Substitutions in an antibody Fv modelled against an MmcQ/YjbR family protein

The target was a putative DNA-binding protein (MmcQ/YjbR family) from Butyricimonas faecihominis: MDIVELRELCLSFPHTTEEFPFDETTLVFKVFNKMFCCTDIMPFEWIAVKCDPDWAIELREKYPEITSAYHFNKKYWNGINMHGTLSDKFIEELIEHSYREVIQKLPKSFVKENFPEFSLTESNRGK

The starting Fv, numbered sequentially along its heavy (H:) and light (L:) chains, was: VH: EVKLVESGGDLVKPGGSLKLSCAASGFTISKLVMSWVRQTPDKRLEWVATITGKNDQTYYPDSVKGRFTISRDNAKNTLYLQIDSLKSEDTAIYFCARLLPLQGFAYWGQGTSVTVSS VL: DIVMTQSPATLSVTPGDRVSLSCRASQTLSDLLHWYQQKSHESPRLLIKFASTLLSGIPSRFSGSGSGSDFTLSINSVEPEDVGVYYCQNDVFLPYTFGGGTKLEIK

A model of the two together, with the target as the first chain:
Amino acid sequence: MDIVELRELCLSFPHTTEEFPFDETTLVFKVFNKMFCCTDIMPFEWIAVKCDPDWAIELREKYPEITSAYHFNKKYWNGINMHGTLSDKFIEELIEHSYREVIQKLPKSFVKENFPEFSLTESNRGK
Amino acid sequence: EVKLVESGGDLVKPGGSLKLSCAASGFTISKLVMSWVRQTPDKRLEWVATITGKNDQTYYPDSVKGRFTISRDNAKNTLYLQIDSLKSEDTAIYFCARLLPLQGFAYWGQGTSVTVSS
Amino acid sequence: DIVMTQSPATLSVTPGDRVSLSCRASQTLSDLLHWYQQKSHESPRLLIKFASTLLSGIPSRFSGSGSGSDFTLSINSVEPEDVGVYYCQNDVFLPYTFGGGTKLEIK
Repeated sequence: MDIVELRELCLSFPHTTEEFPFDETTLVFKVFNKMFCCTDIMPFEWIAVKCDPDWAIELREKYPEITSAYHFNKKYWNGINMHGTLSDKFIEELIEHSYREVIQKLPKSFVKENFPEFSLTESNRGK
Repeated sequence: EVKLVESGGDLVKPGGSLKLSCAASGFTISKLVMSWVRQTPDKRLEWVATITGKNDQTYYPDSVKGRFTISRDNAKNTLYLQIDSLKSEDTAIYFCARLLPLQGFAYWGQGTSVTVSS
Repeated sequence: DIVMTQSPATLSVTPGDRVSLSCRASQTLSDLLHWYQQKSHESPRLLIKFASTLLSGIPSRFSGSGSGSDFTLSINSVEPEDVGVYYCQNDVFLPYTFGGGTKLEIK
């Protein structure tokens, strides 16, 4: 998965925006101003994604490409090496999981109003 | 008010060296992505160097890598391009530019002319 | 390296004509393609970003379209001040590359 594919995937999620909030080379994707994916575009080597804290530990133990995210809360954030052996489909799953983890932390009434197709019971798979 | 002014272009022999300067005014370059882009006599545009505001990481195309060095002096708010081992194909107008990553080269200087001739 | 191929090399038109300039990338860029205008004796100017977004101050007669690998710059009624060379550009994959340019001139 390259930076073009990452950007297309992230922006395909409803209410998603992109910006450079920290510096000119750190690209961040947000849903309602809450970050769910962060990367450096020069060079493009890793992404940081939010994860269920128990699953985050399991992922880091199982996959050498997955580590705690540098400069992020390590309980909730994993770093993914984009040049390893993880399939594009699995990386997409981890990004979607991050998006869903951020949405379910929003006020419940706000989620119901703005994401009518989103099911909170489906977002609990994995934890 | 935003202004980029290049200088230091000259006529040089193959194998020679030059140091180009780009004085910035109306904004501070110390944290910005800054680049050099050249225009050859056939009007083709070629990117030749970028420096990022994060730890001054530098990037070059293979055509100039090892011969060109981009740097900056934050106290003088000035960007530099050191050009070594000059070749005839390095003959161009050299522009200083501000790169907004993914959004293009948003602002350009007027350029400085480099001619490499035996 | 991404090769940016522009056509035609030169476009000679009459004021008021509708014109289209083509740019093809050797691999998909999504909408991450930018257009520049360079008038005689001037530096290049960013005209359109993200294939279709006009920069502030650019006349509405300019438009861009396309996604993936095929892109078009259009001018719906050419004016004499539009004379110059137009470049498309990849700034997503290193090395950053420009097309060879399309020269727009008045008959």

All structures and outcomes here were predicted by a model, and none was measured.

The first variant combined H:Y59F, H:Q103Y and L:S30L. In CDR-H2, H:Tyr59 lay against the target's Met42 and hydrogen-bonded to its backbone. H:Gln103 in CDR-H3 grazed Phe20, and L:Ser30 in CDR-L1 hydrogen-bonded to Glu8 (unprefixed residues are the target's). The variant was inferior by the score, so the starting design remained the reference. H:Tyr103 gained a hydrogen bond to Glu18 and displaced H:Leu102 as a partner for Phe20, while the other substitutions traded hydrogen bonds for nonpolar contact. Those losses may have outweighed the gains.

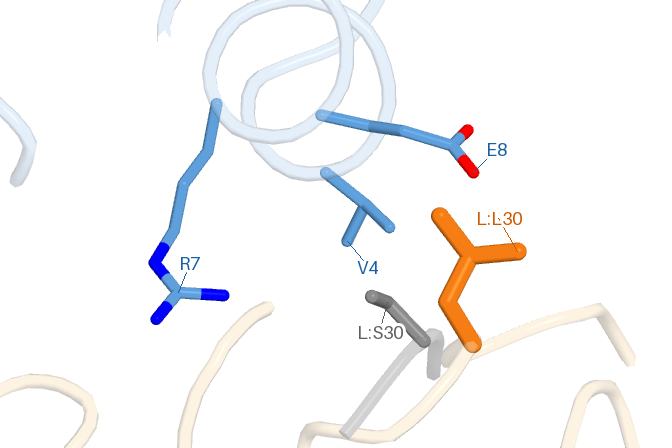
L:S30L beside Val4, Arg7 and Glu8, with the old side chain gray, the new one orange and target residues blue. The close-ups each come from a single predicted structure, whose polar contacts are dashed; only those that persist from model to model count as bonds in the text.

Next came H:Q57L, H:P101L and L:F93Y. H:Gln57 brushed Met42 and Pro43, H:Pro101 in CDR-H3 rested on Glu24 and Ile41, and L:Phe93 in CDR-L3 met Asp2 and Val4. The calculation favored this set, which became the reference. H:Leu101 reached Phe20, Thr25, Ile41 and Met42, H:Leu57 settled against Pro43, and L:Tyr93 hydrogen-bonded to Asp2. Fuller coverage of this largely hydrophobic patch probably helped, although H:Tyr59 lost its hydrogen bond.

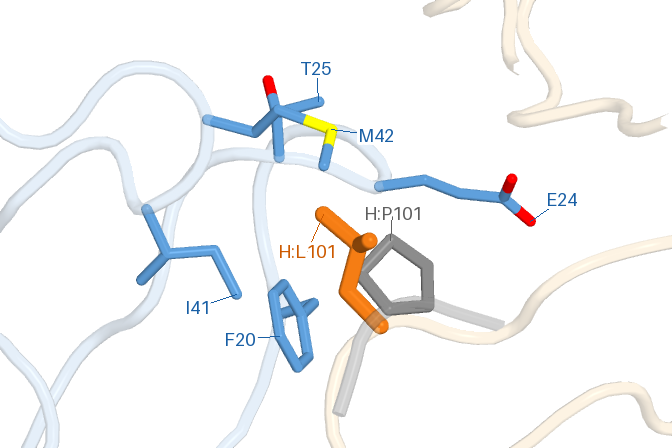
H:P101L among Phe20, Glu24, Thr25, Ile41 and Met42.

H:L101N, H:L102F and L:Y93L replaced that new leucine, its neighbor on Phe20, Leu27 and Ile41, and the tyrosine bonded to Asp2. By the model, the result was far less likely to bind. H:Asn101 hydrogen-bonded to the Glu24 backbone but left Thr25 and Met42, H:Phe102 extended to Arg7, and L:Leu93 only skimmed Ile3. An amide among hydrophobic groups and the loss of the tyrosine's contacts were both plausible costs.

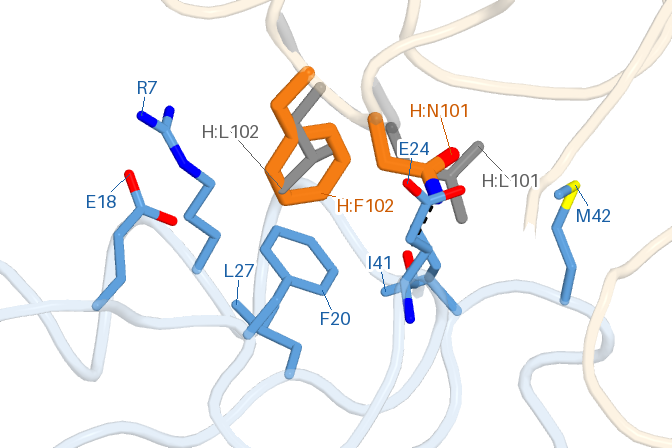
H:L101N and H:L102F near Phe20, Glu24, Leu27, Ile41 and Met42.

H:K31I and H:Y59D changed a CDR-H1 lysine that grazed Glu24 and the tyrosine covering Met42. The pair was predicted to be very harmful. Neither new residue held a steady contact. Uncovering Met42 may have mattered, as may making the binder more negative opposite an acidic surface.

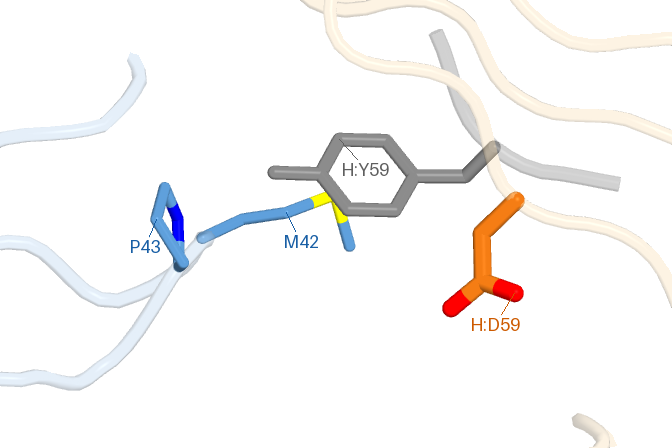
H:Y59D beside Met42 and Pro43.

H:G53A in CDR-H2 and L:D91G in CDR-L3 altered residues with no steady target contact. This variant was superior by the score and became the reference. Both positions stayed out of contact, while L:Tyr93 packed against Asp2 and H:Leu102 left Leu27. The contacts did not explain the gain, though altered loop conformation or removal of a negative charge might.

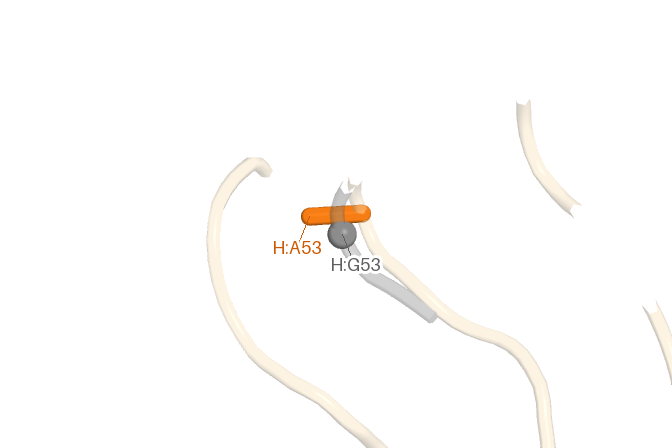
H:G53A, with no target residue close enough to draw.

L:F50E replaced a CDR-L2 phenylalanine lying loosely by Arg7 and Glu18. The score was essentially unchanged, and the reference stood. The glutamate formed a salt bridge with Arg7 but sat close to Glu18, so attraction and repulsion may have cancelled.

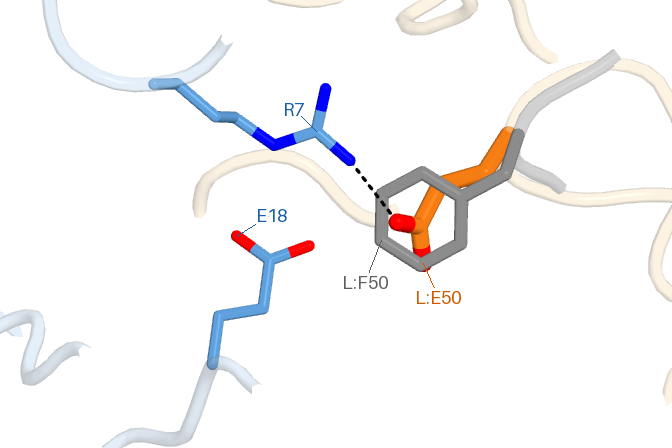
L:F50E with Arg7 and Glu18.

H:Y59F, now alone, removed the hydroxyl from the ring resting on Met42. It was predicted to be harmless but offered no gain and was not kept. Phenylalanine preserved the contact, suggesting that the ring sufficed once the backbone hydrogen bond had gone.

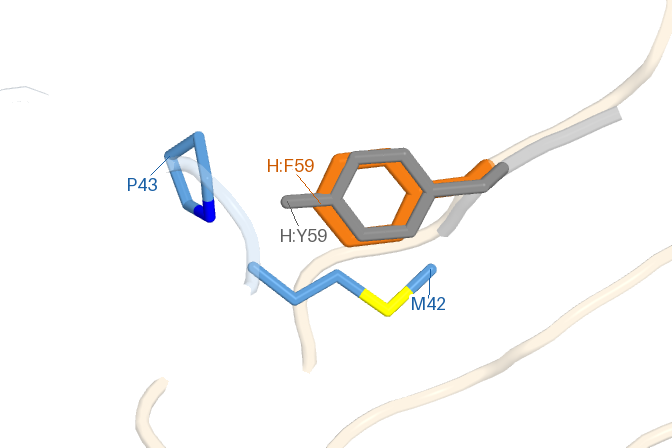
H:Y59F beside Met42 and Pro43.

Another variant joined H:L32H, H:T50W and L:S30N. H:Leu32 lay against Glu24, H:Thr50 touched Met42, and L:Ser30 bonded to Glu8. The calculation strongly disfavored it. The model could not place the Fv reliably, so no new contacts could be read. Tryptophan may have crowded the site around Met42, but any of the three could have been responsible.

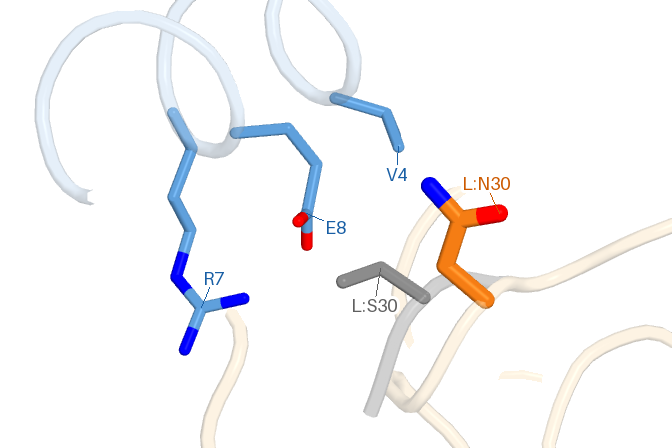
L:S30N near Val4, Arg7 and Glu8.

H:T52V, H:L99F and L:L32I changed a CDR-H2 threonine against Thr25 and Met42, a leucine grazing Glu24, and a leucine against Arg7. The model found the variant about as likely to bind as the reference, which was retained. Each replacement kept its predecessor's contacts, consistent with fairly conservative changes, and L:Phe50 made firmer contact with Arg7.

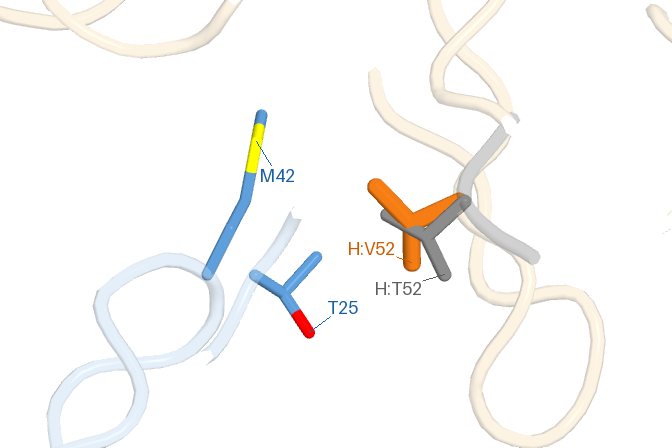
H:T52V beside Thr25 and Met42.

H:R98S shortened the CDR-H3 residue that formed a salt bridge with Glu24. The substitution was predicted to be harmful. Serine made no steady contact, H:Thr50 left Met42, and H:Leu102 left Phe20. The arginine thus appeared both to balance the glutamate's charge and to help seat nearby residues.

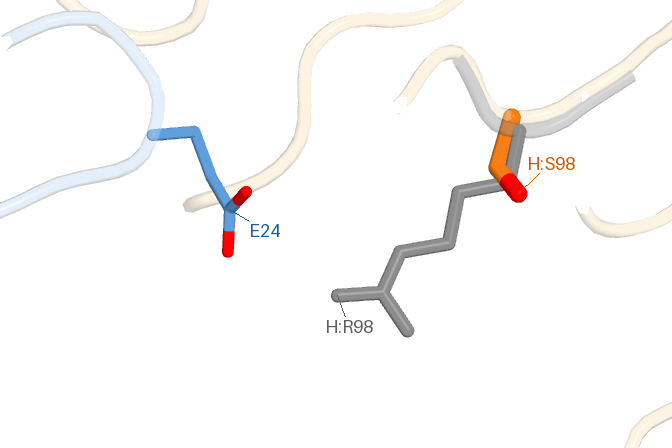
H:R98S with Glu24.

H:T52I returned to the threonine against Thr25 and Met42. Favored by the calculation, it became the reference. Isoleucine kept both partners, while H:Thr50 lost contact with Met42. Since valine had brought no gain, admittedly alongside other substitutions, isoleucine's extra carbon may have filled the space better.

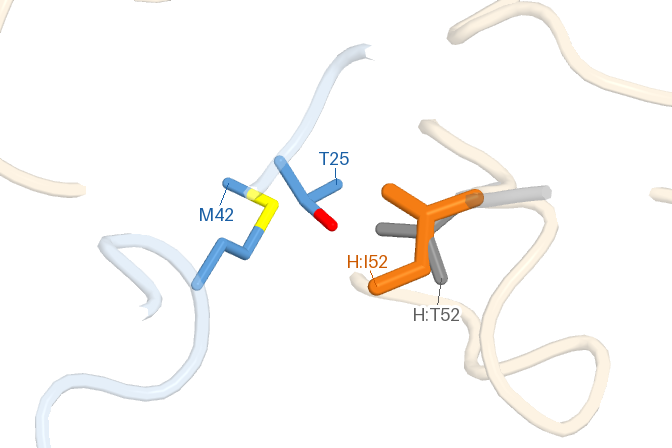
H:T52I beside Thr25 and Met42.

H:L101P restored the original proline in place of the leucine spanning Phe20, Thr25, Ile41 and Met42. The reversion was inferior by the score. Proline reached only Glu24 and Ile41, and L:Tyr96 lost Met42, although H:Tyr59 regained its hydrogen bond. This isolated a benefit of leucine, probably its reach across the hydrophobic patch.

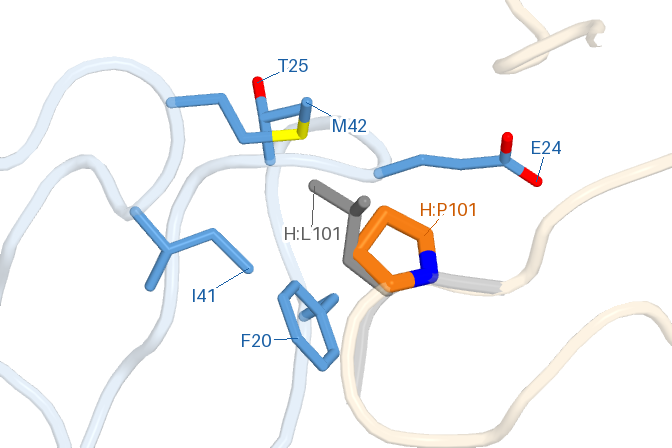
H:L101P among Phe20, Glu24, Thr25, Ile41 and Met42.

H:K54Y and H:L102F replaced a CDR-H2 lysine salt-bridged to Asp40 and the leucine on Phe20 and Ile41. Binding was less likely, by the model. H:Tyr54 found no steady partner, while H:Phe102 met Ile3, Arg7, Leu27 and Ile41 but not Phe20. The lost salt bridge was a likely cost, though phenylalanine had now appeared in two disfavored variants and could have contributed.

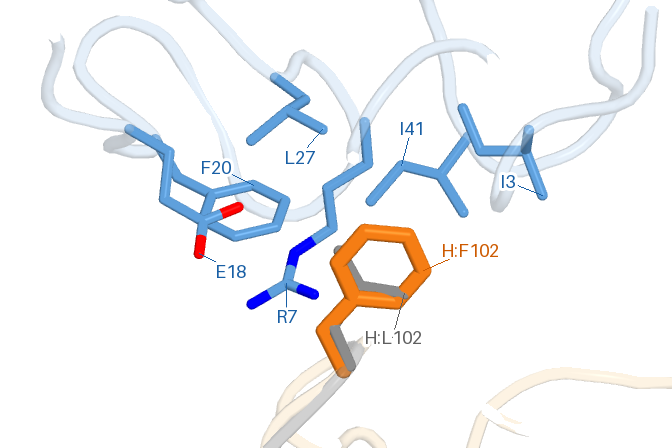
H:L102F near Ile3, Arg7, Glu18, Phe20, Leu27 and Ile41.

L:F50Y added a hydroxyl to the ring that brushed Arg7 and Glu18. The calculation showed no real preference, and the reference stayed. Tyrosine touched both just as lightly, which, together with the glutamate result, suggested a tolerant, peripheral position.

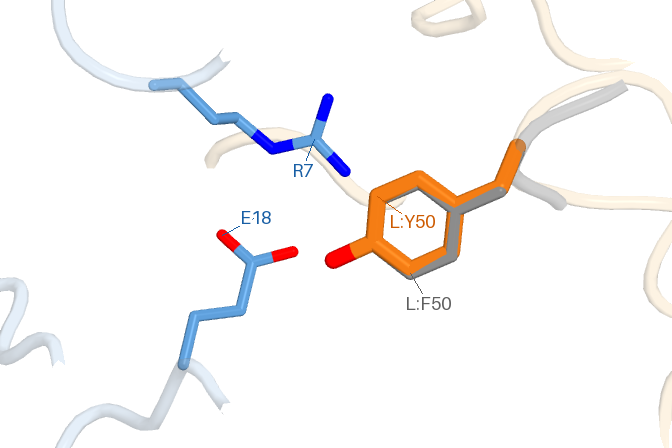
L:F50Y with Arg7 and Glu18.

H:L57M and H:Q103I changed residues that by then only grazed Pro43 and Phe20, respectively. The pair was disfavored by the calculation. H:Met57 packed against Pro43, H:Ile103 had no steady contact, and H:Leu102 regained Leu27. These contacts offered no clear explanation, although an exposed isoleucine could have been unfavorable.

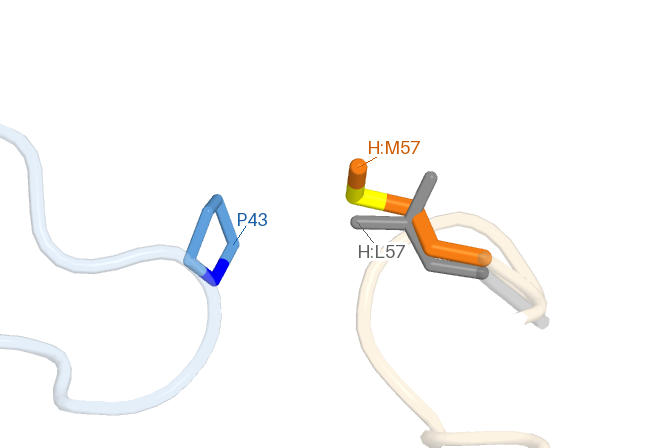
H:L57M beside Pro43.

The best design carried H:T52I, H:G53A, H:Q57L, H:P101L, L:D91G and L:F93Y. It was far superior to the start by the score, with a confidently predicted interface: VH: EVKLVESGGDLVKPGGSLKLSCAASGFTISKLVMSWVRQTPDKRLEWVATIIAKNDLTYYPDSVKGRFTISRDNAKNTLYLQIDSLKSEDTAIYFCARLLLLQGFAYWGQGTSVTVSS VL: DIVMTQSPATLSVTPGDRVSLSCRASQTLSDLLHWYQQKSHESPRLLIKFASTLLSGIPSRFSGSGSGSDFTLSINSVEPEDVGVYYCQNGVYLPYTFGGGTKLEIK

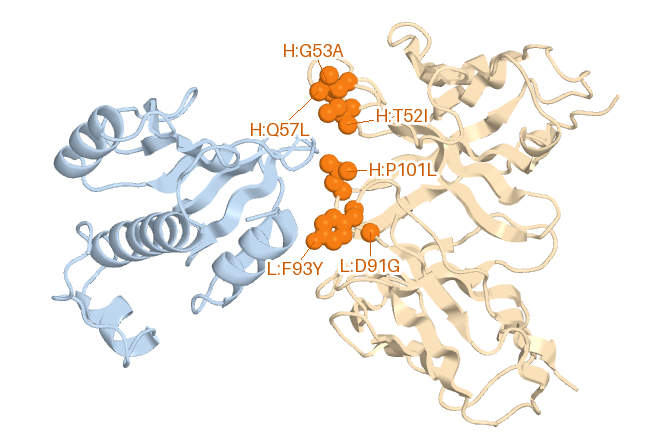
The final complex, with the target pale blue, the binder pale orange and side chains that differ from the start as orange spheres.

Overall, the predictions favored hydrophobic coverage of Phe20, Thr25, Ile41 and Met42. Leucine at H:101 and isoleucine at H:52 had the most direct support, accompanied by H:Leu102 and an aromatic ring at H:59, with L:Leu94 and L:Tyr96 also meeting Met42.

Around that patch, the favored designs matched the target's charged groups. H:Arg98 paired with Glu24, the only salt bridge whose removal was tested alone, while H:Lys54 paired with Asp40 and L:Asp31 with Arg7. Hydroxyls on L:Ser30 and L:Tyr93 served Glu8 and Asp2. L:50 tolerated change without benefit.

The predictions argued against shortening H:Arg98 or restoring proline at H:101. More tentatively, because these came in combinations, they disfavored losing H:Lys54, placing asparagine at H:101 or aspartate at H:59, enlarging H:50 or H:102, and replacing L:Ser30 or H:Gln103.